Mutating an antibody Fv against an Aspergillus CENP-V/GFA domain-containing protein

Target sequence: MSSESVVYGACNCGAVTITIPQSSLPKSSLACHCRNCKSSSGSLFSLNLVVPTKDVTITGKPNNYKEKECASGHHMSRYFCHTCGSAIMSIVSEDPSVAYVKTGVLAKSGMDLPPPKVQAWWRRAEAFEKPFLECDTVE

Starting Fv, numbered sequentially along each chain: VH: EVQLVESGPSLVKPSQTLSLTCSVTGDSSPFYSWNWIRKFPGNKLEFMGYINFADVILYKPSLKSRISITRDTSKNQYFLQLNSVTAEDTATYYCARRELRFGRGSGTRIYWGQGTSVTVSS VL: DIQMTQTTSSLSASLGDGITISCRASQDIGKRLNWYQQKPDGTVKLLIYYTSNLYSGVPSRFSGSGSGTDYSLTISNLEQEDIATYFCQQYGNFPWTFGGGTKLEIK

Here is the predicted structure of the unmutated complex.
């Protein structure tokens, strides 16, 4: 087995940690301005790294909040630290092979966090916001 | 207003690689998966795999050793390669756009291309 | 893989009739089932998602029902444009799989 560098993340209190192989880390992130993302993140948007679920290793026991099913019968699962409330990742039941890792969970590593290239649900952005440089908006 | 057009050779010889292109016009949305589905003689349908907006790729396990799906976002094109084809790969090949509503689980909105017929024969 | 069975491969019916097409899954799929229409020219359209929800633009004479392993598509007041092959497709478990199709012909 060849050694491959990994990127580390942790929740605020350190009880939940995450590792992702460097080769699986996307070069850009995805911002979501929907109301559920604002509520769950406590911010103006959630910022996500889209990663194959099989490449995400979690240590610790995050809680899973399952949102109500949408009309298609699918739901969002939001994983967060039980102790400190830090958001870790989200998975959609329709395609569980893809994880939406909360970019902020990597902040304590000191690395440069991947910049957003897409801002989803832009029509929900606050009036004082402007799009990030070189970032596509999707209403 | 969205159009998906599959293109490529209609005849491929056994043991060669089948290469198909899906060209998309009228929509450059960032939140889709681009799926390849084929219909065999006798009307059986098979999901083959997809690539999504974030370059995450998923293949049907039985095809994993022979299949490659890629894309060119600048041209809004999506590519299928199927290696080492046999007569059993004769089918009509479709690309299909499936909507991914970030965080909402909405993969029910799927739009199919017209399909392109491929025969694998000597 | 979940096997999807449409035991009737073809149906003949008259204009104005009602028909029902059955689809059975090899295990419970929790209503995660779509119905597709493939016209003779090869075009494929989604008709119904999540067992019973009509997709936008689909006539109300199409309806779906079922639960567990047993599902059906009903078409009332058949019209000439309904000549097509109808497929069920499950999305309860990967890989997504399709029924063998039911070809509808008008006498």
């Amino acid at each position: 087995m060849s050694s491959e560098s990994v990127v580390y993340g942790a929740c605020n209190c350190g009880a939940v940690t995450i590792t992702i192989p460097q080769s699986s880390l996307p070069k850009s992130s995805l911002a979501c301005h929907c109301r559920n993302c604002k509520s769950s993140s406590g911010s103006l948007f959630s910022l996500n790294l889209v990663v194959p679920t099989k490449d995400v290793t979690i240590t610790g026991k995050p809680n899973n909040y399952k949102e109500k099913e949408c009309a298609s019968g699918h739901h969002m699962s939001r994983y967060f630290c039980h102790t400190c409330g830090s958001a870790i990742m989200s998975i959609v039941s329709e395609d569980p092979s893809v994880a939406y890792v909360k970019t902020g969970v990597l902040a304590k590593s000191g690395m440069d966090l991947p910049p957003p290239k897409v801002q989803a649900w832009w029509r929900r952005a606050e009036a004082f916001e402007k799009p990030f440089l070189e970032c596509d908006t999707v209403e | 207003e969205v159009q998906l057009v599959e293109s490529g050779p209609s005849l491929v010889k056994p043991s060669q690689t089948l290469s198909l292109t899906c060209s998309v016009t009228g929509d450059s949305s960032p939140f889709y998966s681009w799926n390849w589905i084929r219909k065999f003689p006798g009307n059986k349908l098979e999901f083959m795999g997809y690539i999504n907006f974030a370059d995450v790729i998923l293949y049907k396990p039985s095809l994993k050793s022979r299949i490659s799906i890629t894309r060119d976002t600048s041209k809004n094109q999506y590519f299928l390669q199927l290696n080492s084809v046999t007569a059993e790969d004769t089918a009509t090949y479709y690309c299909a756009r499936r909507e991914l509503r970030f965080g909402r689980g909405s993969g029910t909105r799927i739009y199919w291309g017209q399909g392109t017929s491929v025969t694998v024969s000597s | 893989d979940i096997q999807m069975t449409q035991t009737t491969s073809s149906l003949s019916a008259s204009l104005g009739d009602g028909i029902t097409i059955s689809c059975r899954a090899s295990q419970d799929i929790g209503k995660r089932l779509n119905w597709y229409q493939q016209k003779p020219d090869g075009t494929v359209k989604l008709l119904i998602y999540y067992t019973s929800n009509l997709y936008s633009g689909v006539p109300s004479r199409f309806s779906g029902s079922g639960s567990g392993t047993d599902y059906s598509l009903t078409i009332s007041n058949l019209e000439q444009e309904d000549i097509a092959t109808y497929f069920c497709q499950q999305y309860g478990n990967f890989p997504w799989t399709f029924g063998g199709g039911t070809k509808l012909e008008i006498k």

All structures here, and all verdicts on whether a mutation raises, lowers or preserves binding, are computed rather than measured.

1. If VH Y50V, F53L, F102D and G105A were made, binding would be expected to weaken greatly. The variant cannot be placed reliably on the target, so only the old contacts offer clues. Valine cannot make VH Y50's hydrogen bonds to target D95 and S97. VH F53 and F102 give up rings that lie against target L30 and V50, and target Y100, respectively.

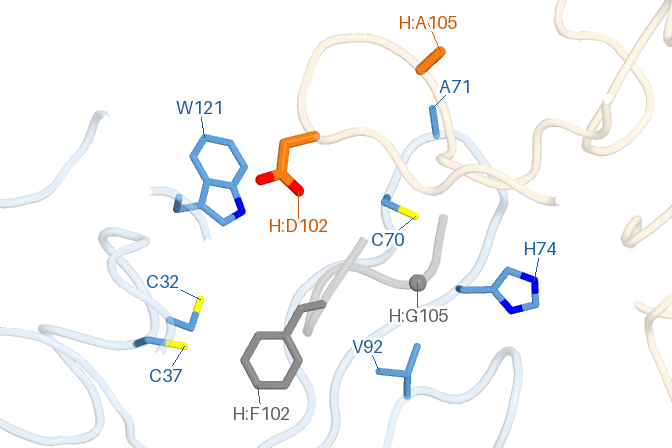
VH F102D and G105A laid onto the earlier pose near target C70, H74, V92 and W121, with old side chains gray, new ones orange and target residues blue. Only one of the repeated predictions is pictured each time, with dashes for its possible hydrogen bonds; a bond that most other predictions lack is treated as absent in the text.

2. Here's my read on VH Y50T with G105S: probably a large loss in predicted affinity. Again, no dependable complex emerges. Threonine keeps a hydroxyl in CDR-H2 but lacks tyrosine's reach, while serine adds a side chain where VH G105 grazes target C70 and S72. Either could be responsible.

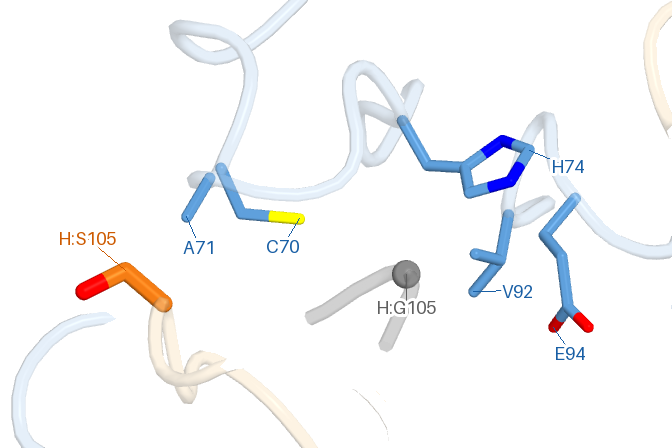
VH G105S laid onto the earlier pose near target C70, H74 and E94.

3. Following VH F31Y, G103I and R104K with VL Y50R, the Fv is predicted to bind far less tightly. Its position is uncertain. VH F31 sits among target L30, V118, A120 and V138, a nonpolar patch that may not welcome a hydroxyl. VL Y50 gives up a ring that covers target A71, S72 and G73.

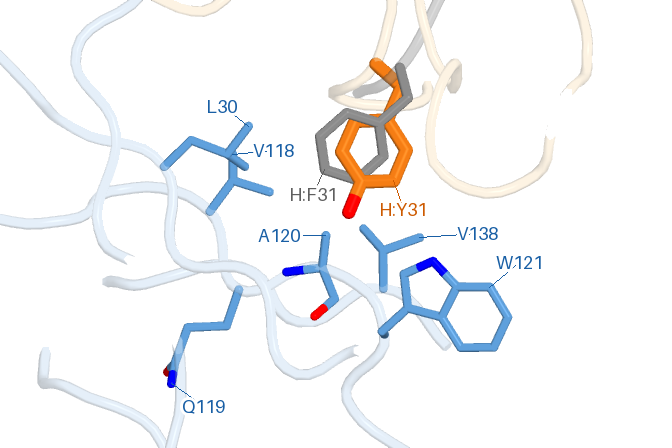
VH F31Y near target L30, V118, A120 and V138.

4. For the Fv carrying VH L58P and G105P with VL R32K and Y50F, computed association is disfavored relative to the parent sequence. VH P105 gains contact with target C70, H74, H75 and V92. However, VL K32 loses arginine's salt bridge to target E69 and hydrogen bond to the G73 backbone, and VL F50 lacks the hydroxyl that bonded to E69. The added packing may not repay these polar losses.

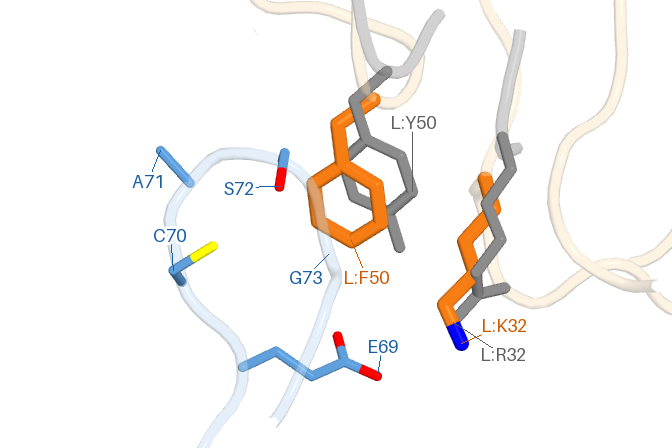
VL Y50F and R32K near target E69, S72 and G73.

5. With VH R104Y and VL Y50L, predicted binding is severely compromised. VH R104 rests against target W121 in the parent sequence, and leucine cannot supply VL Y50's hydrogen bond to target E69. The variant has no trustworthy pose to show which change matters.

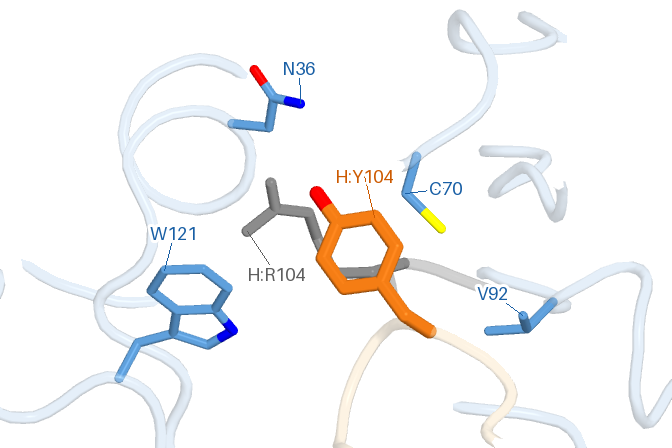
VH R104Y near target N36, V92 and W121.

6. My read on VH P30F with F102L is no real difference in predicted affinity. VH F30 keeps proline's contact with target V118 and trades V138 for L30. In CDR-H3, L102 leaves target Y100 for H74, H75, M76 and V92. Both positions stay hydrophobic and find partners, which may explain the tie. The starting Fv remains the parent sequence.

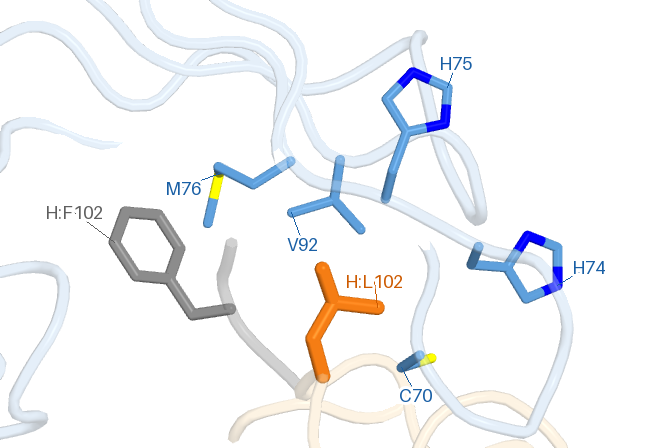
VH F102L near target H74, M76 and V92, with the old binder laid onto the new pose.

7. Following VH S29G and P30F, the Fv is expected to bind more tightly. VH F30 offers target V118 and V138 a larger nonpolar surface than proline, while G29 makes no lasting contact but may give CDR-H1 freedom to settle. The backbones of VH R101 and F102 gain hydrogen bonds to target E94, as VH R98 loses its salt bridge there. Both mutations carry forward, their contributions unseparated.

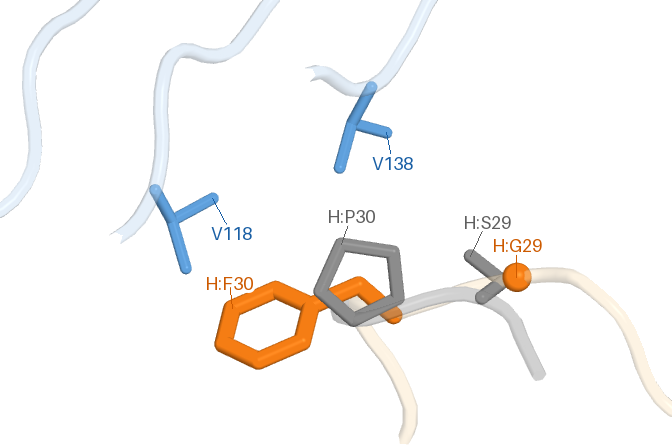
VH P30F and S29G near target V118 and V138.

8. For the Fv carrying VH L58E and F102G, modelled association is strongly disfavored. VH E58 moves closer to target S97, but glycine at VH 102 abandons target M76, V92 and Y100. The new backbone hydrogen bonds to target E94 disappear too. Emptying this largely hydrophobic site is a plausible cause.

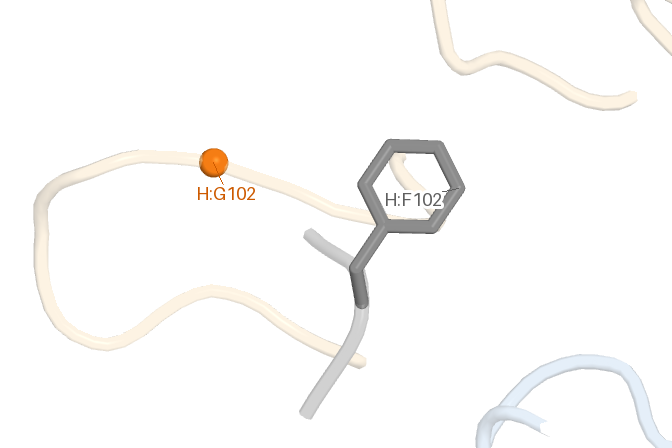
VH F102G, with the old binder laid onto the new pose and no target residue near enough to draw.

9. If VH F53Y and VL G92N were made, predicted binding would improve. In CDR-H2, the added hydroxyl turns a packing contact with target Y100 into a hydrogen bond. Nearby, VH N52 bonds to target D95, and VH Y50 to the target S97 backbone. VL N92 has no steady partner, so any effect is probably indirect. This variant becomes the parent sequence.

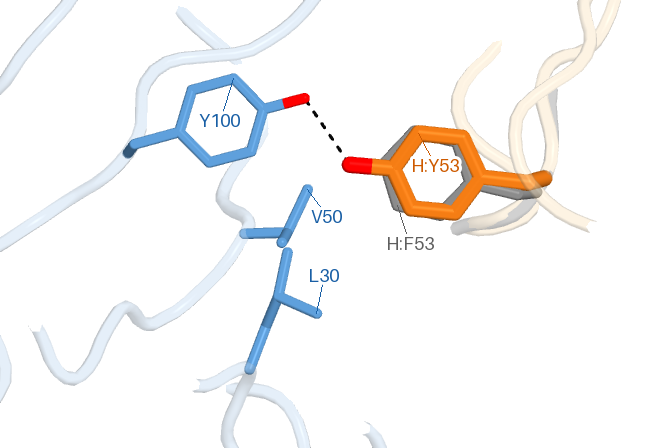
VH F53Y near target L30, V50 and Y100.

10. Here's my read on VH F102M with VL R32N: a large drop in computed affinity. The Fv shifts, and VH M102 finds ample contact with target L30, C32 and Y100. VL N32 bonds to target H75 but loses arginine's links to E69 and G73, and several CDR-H3 hydrogen bonds to target E94 vanish. These losses may outweigh methionine's packing.

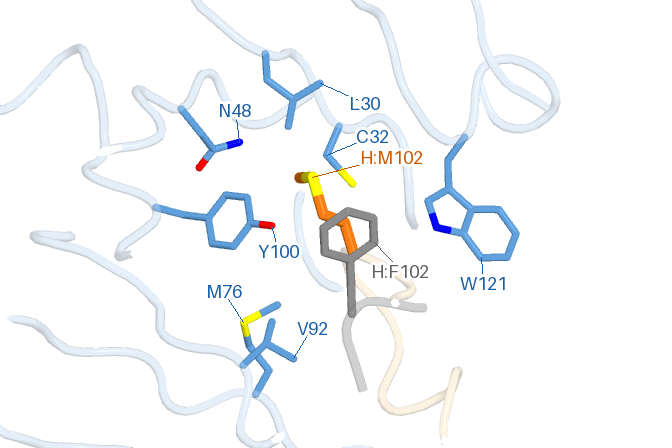
VH F102M near target L30, C32, Y100 and W121.

11. Following VH Y53F, R104G and T108Y with VL Y55S, tighter binding is predicted, and the pose shifts. Where VH T108 only brushed target S72, tyrosine lies against H74 and E94. Glycine at VH 104 forfeits a salt bridge to target E67 but removes a like charge near target R78. VH F53 again meets target Y100 without a hydrogen bond, and VL S55 has no steady contact. All four carry forward, with the credit shared.

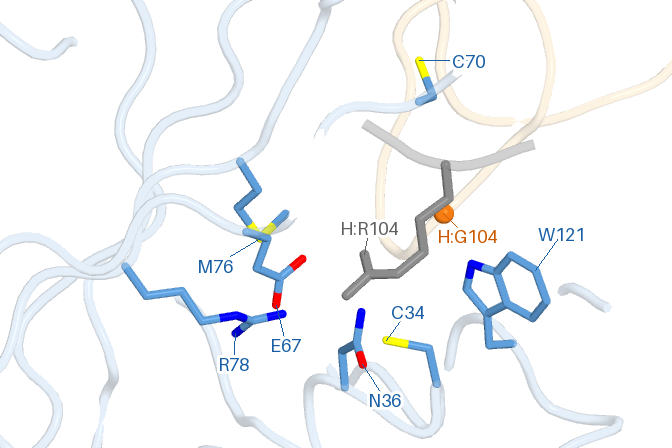
VH R104G near target N36, E67, R78 and W121.

12. For the Fv carrying VH F31L and Y108L, predicted association is disfavored relative to the parent sequence. VH L31 trades target A120 for V138, while L108 loses touch with target H74 and E94. VH Y50 also drops its hydrogen bond to target S97. Leucine may be too short to replace these rings.

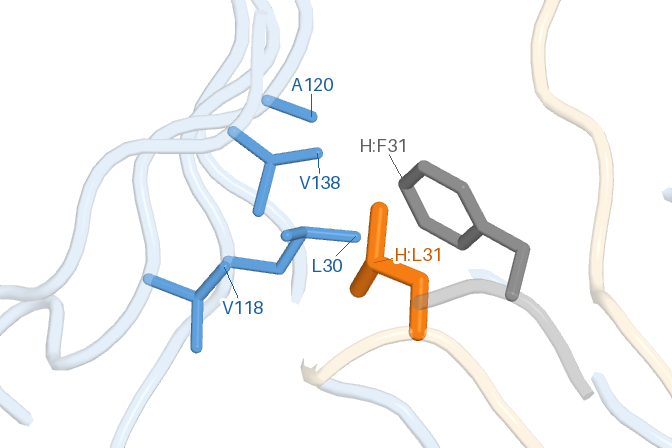
VH F31L near target L30, A120 and V138.

13. Making VH G29S, R98M and Y108I with VL W96E would be expected to compromise binding badly. Methionine cannot reproduce VH R98's hydrogen bond to the target E94 backbone, and VH I108 only skims target S72. VL E96 loses tryptophan's contact with target S97 and adds negative charge facing an already acidic loop. The Fv shifts, perhaps for want of these supports.

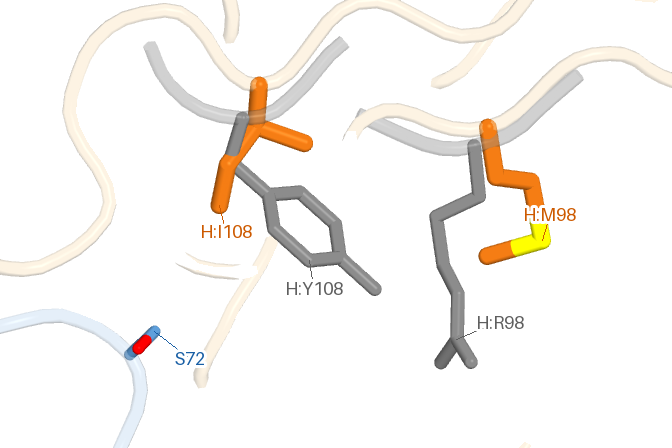
VH Y108I and R98M near target S72, with the old binder laid onto the new pose.

14. My read on VH F30V and V56I with VL Y91G and W96F is a large predicted loss. VH V30 keeps its partners, and I56 extends its contacts to target V51 and V98. In CDR-L3, however, G91 loses tyrosine's hydrogen bond to target H74 and contact with E94, while F96 leaves target S97. Shrinking these aromatics is the likelier cost.

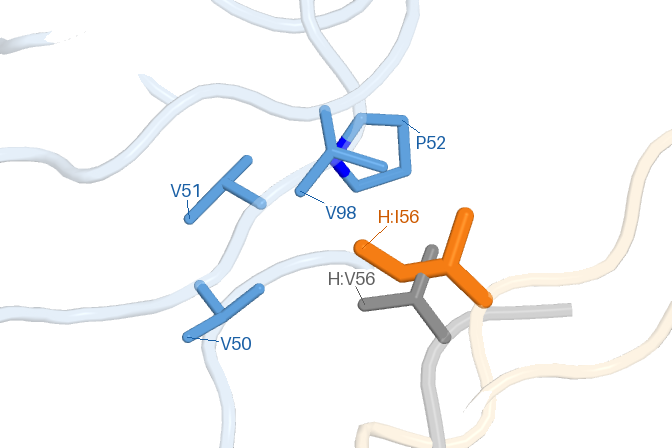
VH V56I near target V50, V51, P52 and V98.

15. Following VH G29I and Y108T, the Fv is expected to bind much less tightly. No reliable arrangement is found. Threonine removes the ring lying against target H74 and E94, and branched isoleucine could restrict CDR-H1, but both explanations are tentative.

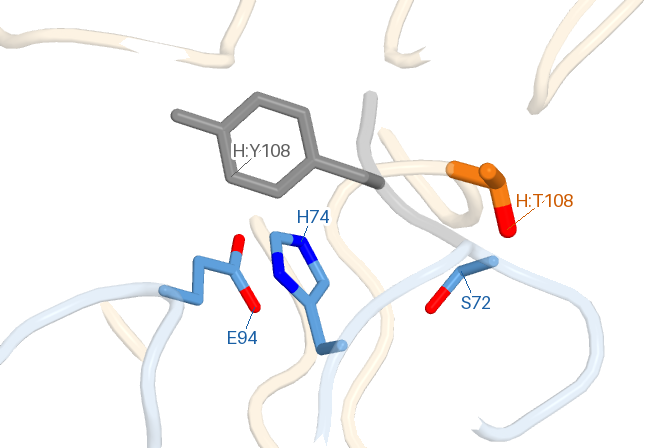
VH Y108T near target S72, H74 and E94.

16. For the Fv carrying VH F31M and VL Y50E, computed association is weaker than for the parent sequence. VH M31 leaves target A120 and merely grazes Y100. VL E50 hydrogen-bonds to target H74 but gives up G73, and VH G103 loses its backbone bond to target W121. Flexible side chains seem poor substitutes for these rings.

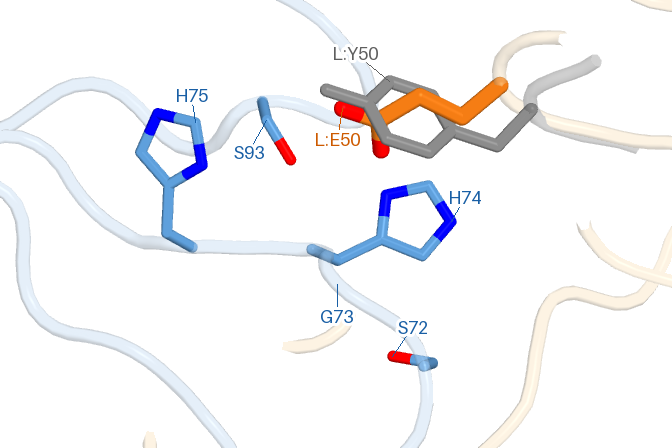
VL Y50E near target S72, G73 and H74.

17. If VL Y49R and Y91D were made, predicted binding would fall sharply. Framework Y49 lies against target S72 and H74, whereas arginine makes only glancing contacts. VL D91 loses both target H74 and E94, perhaps because it is short and repelled by the glutamate.

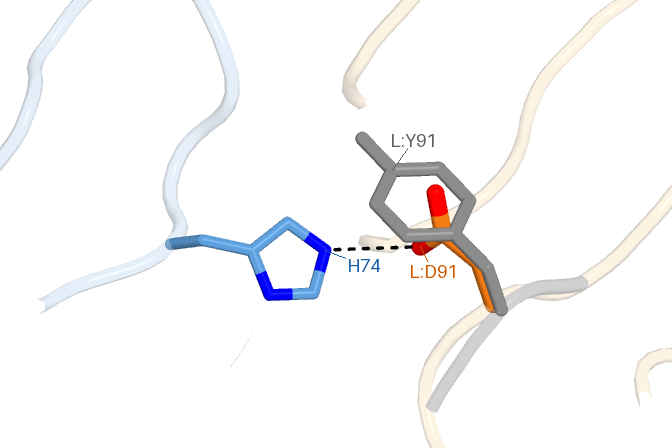
VL Y91D near target H74, with the old binder laid onto the new pose.

The best design is variant 11, with a confidently modelled interface and far better predicted binding than the starting Fv. It carries VH S29G, P30F, R104G and T108Y with VL G92N and Y55S, while VH 53 is back to phenylalanine.

Final sequence: VH: EVQLVESGPSLVKPSQTLSLTCSVTGDSGFFYSWNWIRKFPGNKLEFMGYINFADVILYKPSLKSRISITRDTSKNQYFLQLNSVTAEDTATYYCARRELRFGGGSGYRIYWGQGTSVTVSS VL: DIQMTQTTSSLSASLGDGITISCRASQDIGKRLNWYQQKPDGTVKLLIYYTSNLSSGVPSRFSGSGSGTDYSLTISNLEQEDIATYFCQQYNNFPWTFGGGTKLEIK

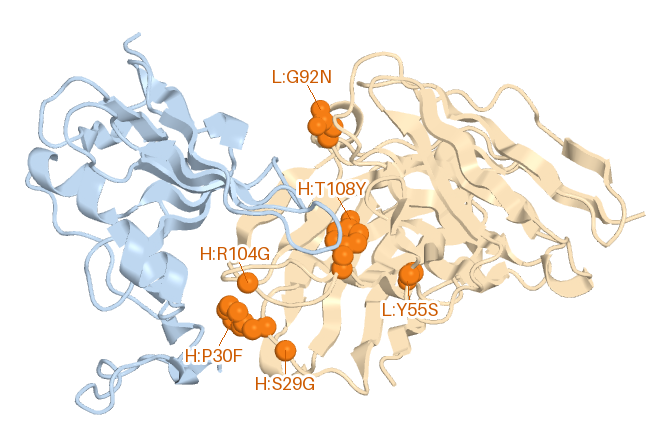
The final complex, with the target pale blue, the binder pale orange and side chains that differ from the start as orange spheres.

What does this target want? Since every variant combines mutations, preferences at single positions are inferences. The predictions favor hydrophobic side chains on its nonpolar patches: VH F30 on target V118 and V138, VH F31 on A120, VH A54, V56 and L58 around V50 and P52, and VH F102 among L30, C32, M76 and Y100. Either phenylalanine or tyrosine at VH 53 suits target Y100.

Around the target's S72–H74 and S93–S97 loops, they favor large aromatics: tyrosines at VH 50 and 108 and VL 49, 50 and 91, and tryptophan at VL 96. Hydrogen bonds run from VH Y50 to target D95 and S97, and from VL Y91 to target H74. Arginines at VH 98 and 101 engage target E94, and VL R32 holds the target S93 backbone. Glycine is favored at VH 29 and 103–105, where it may help the loops fit.

The predictions argue against shrinking the aromatics around those target loops, replacing VL R32, or introducing acidic residues at the interface. They also warn against judging a mutation by its own new contacts, since local gains often come with losses elsewhere.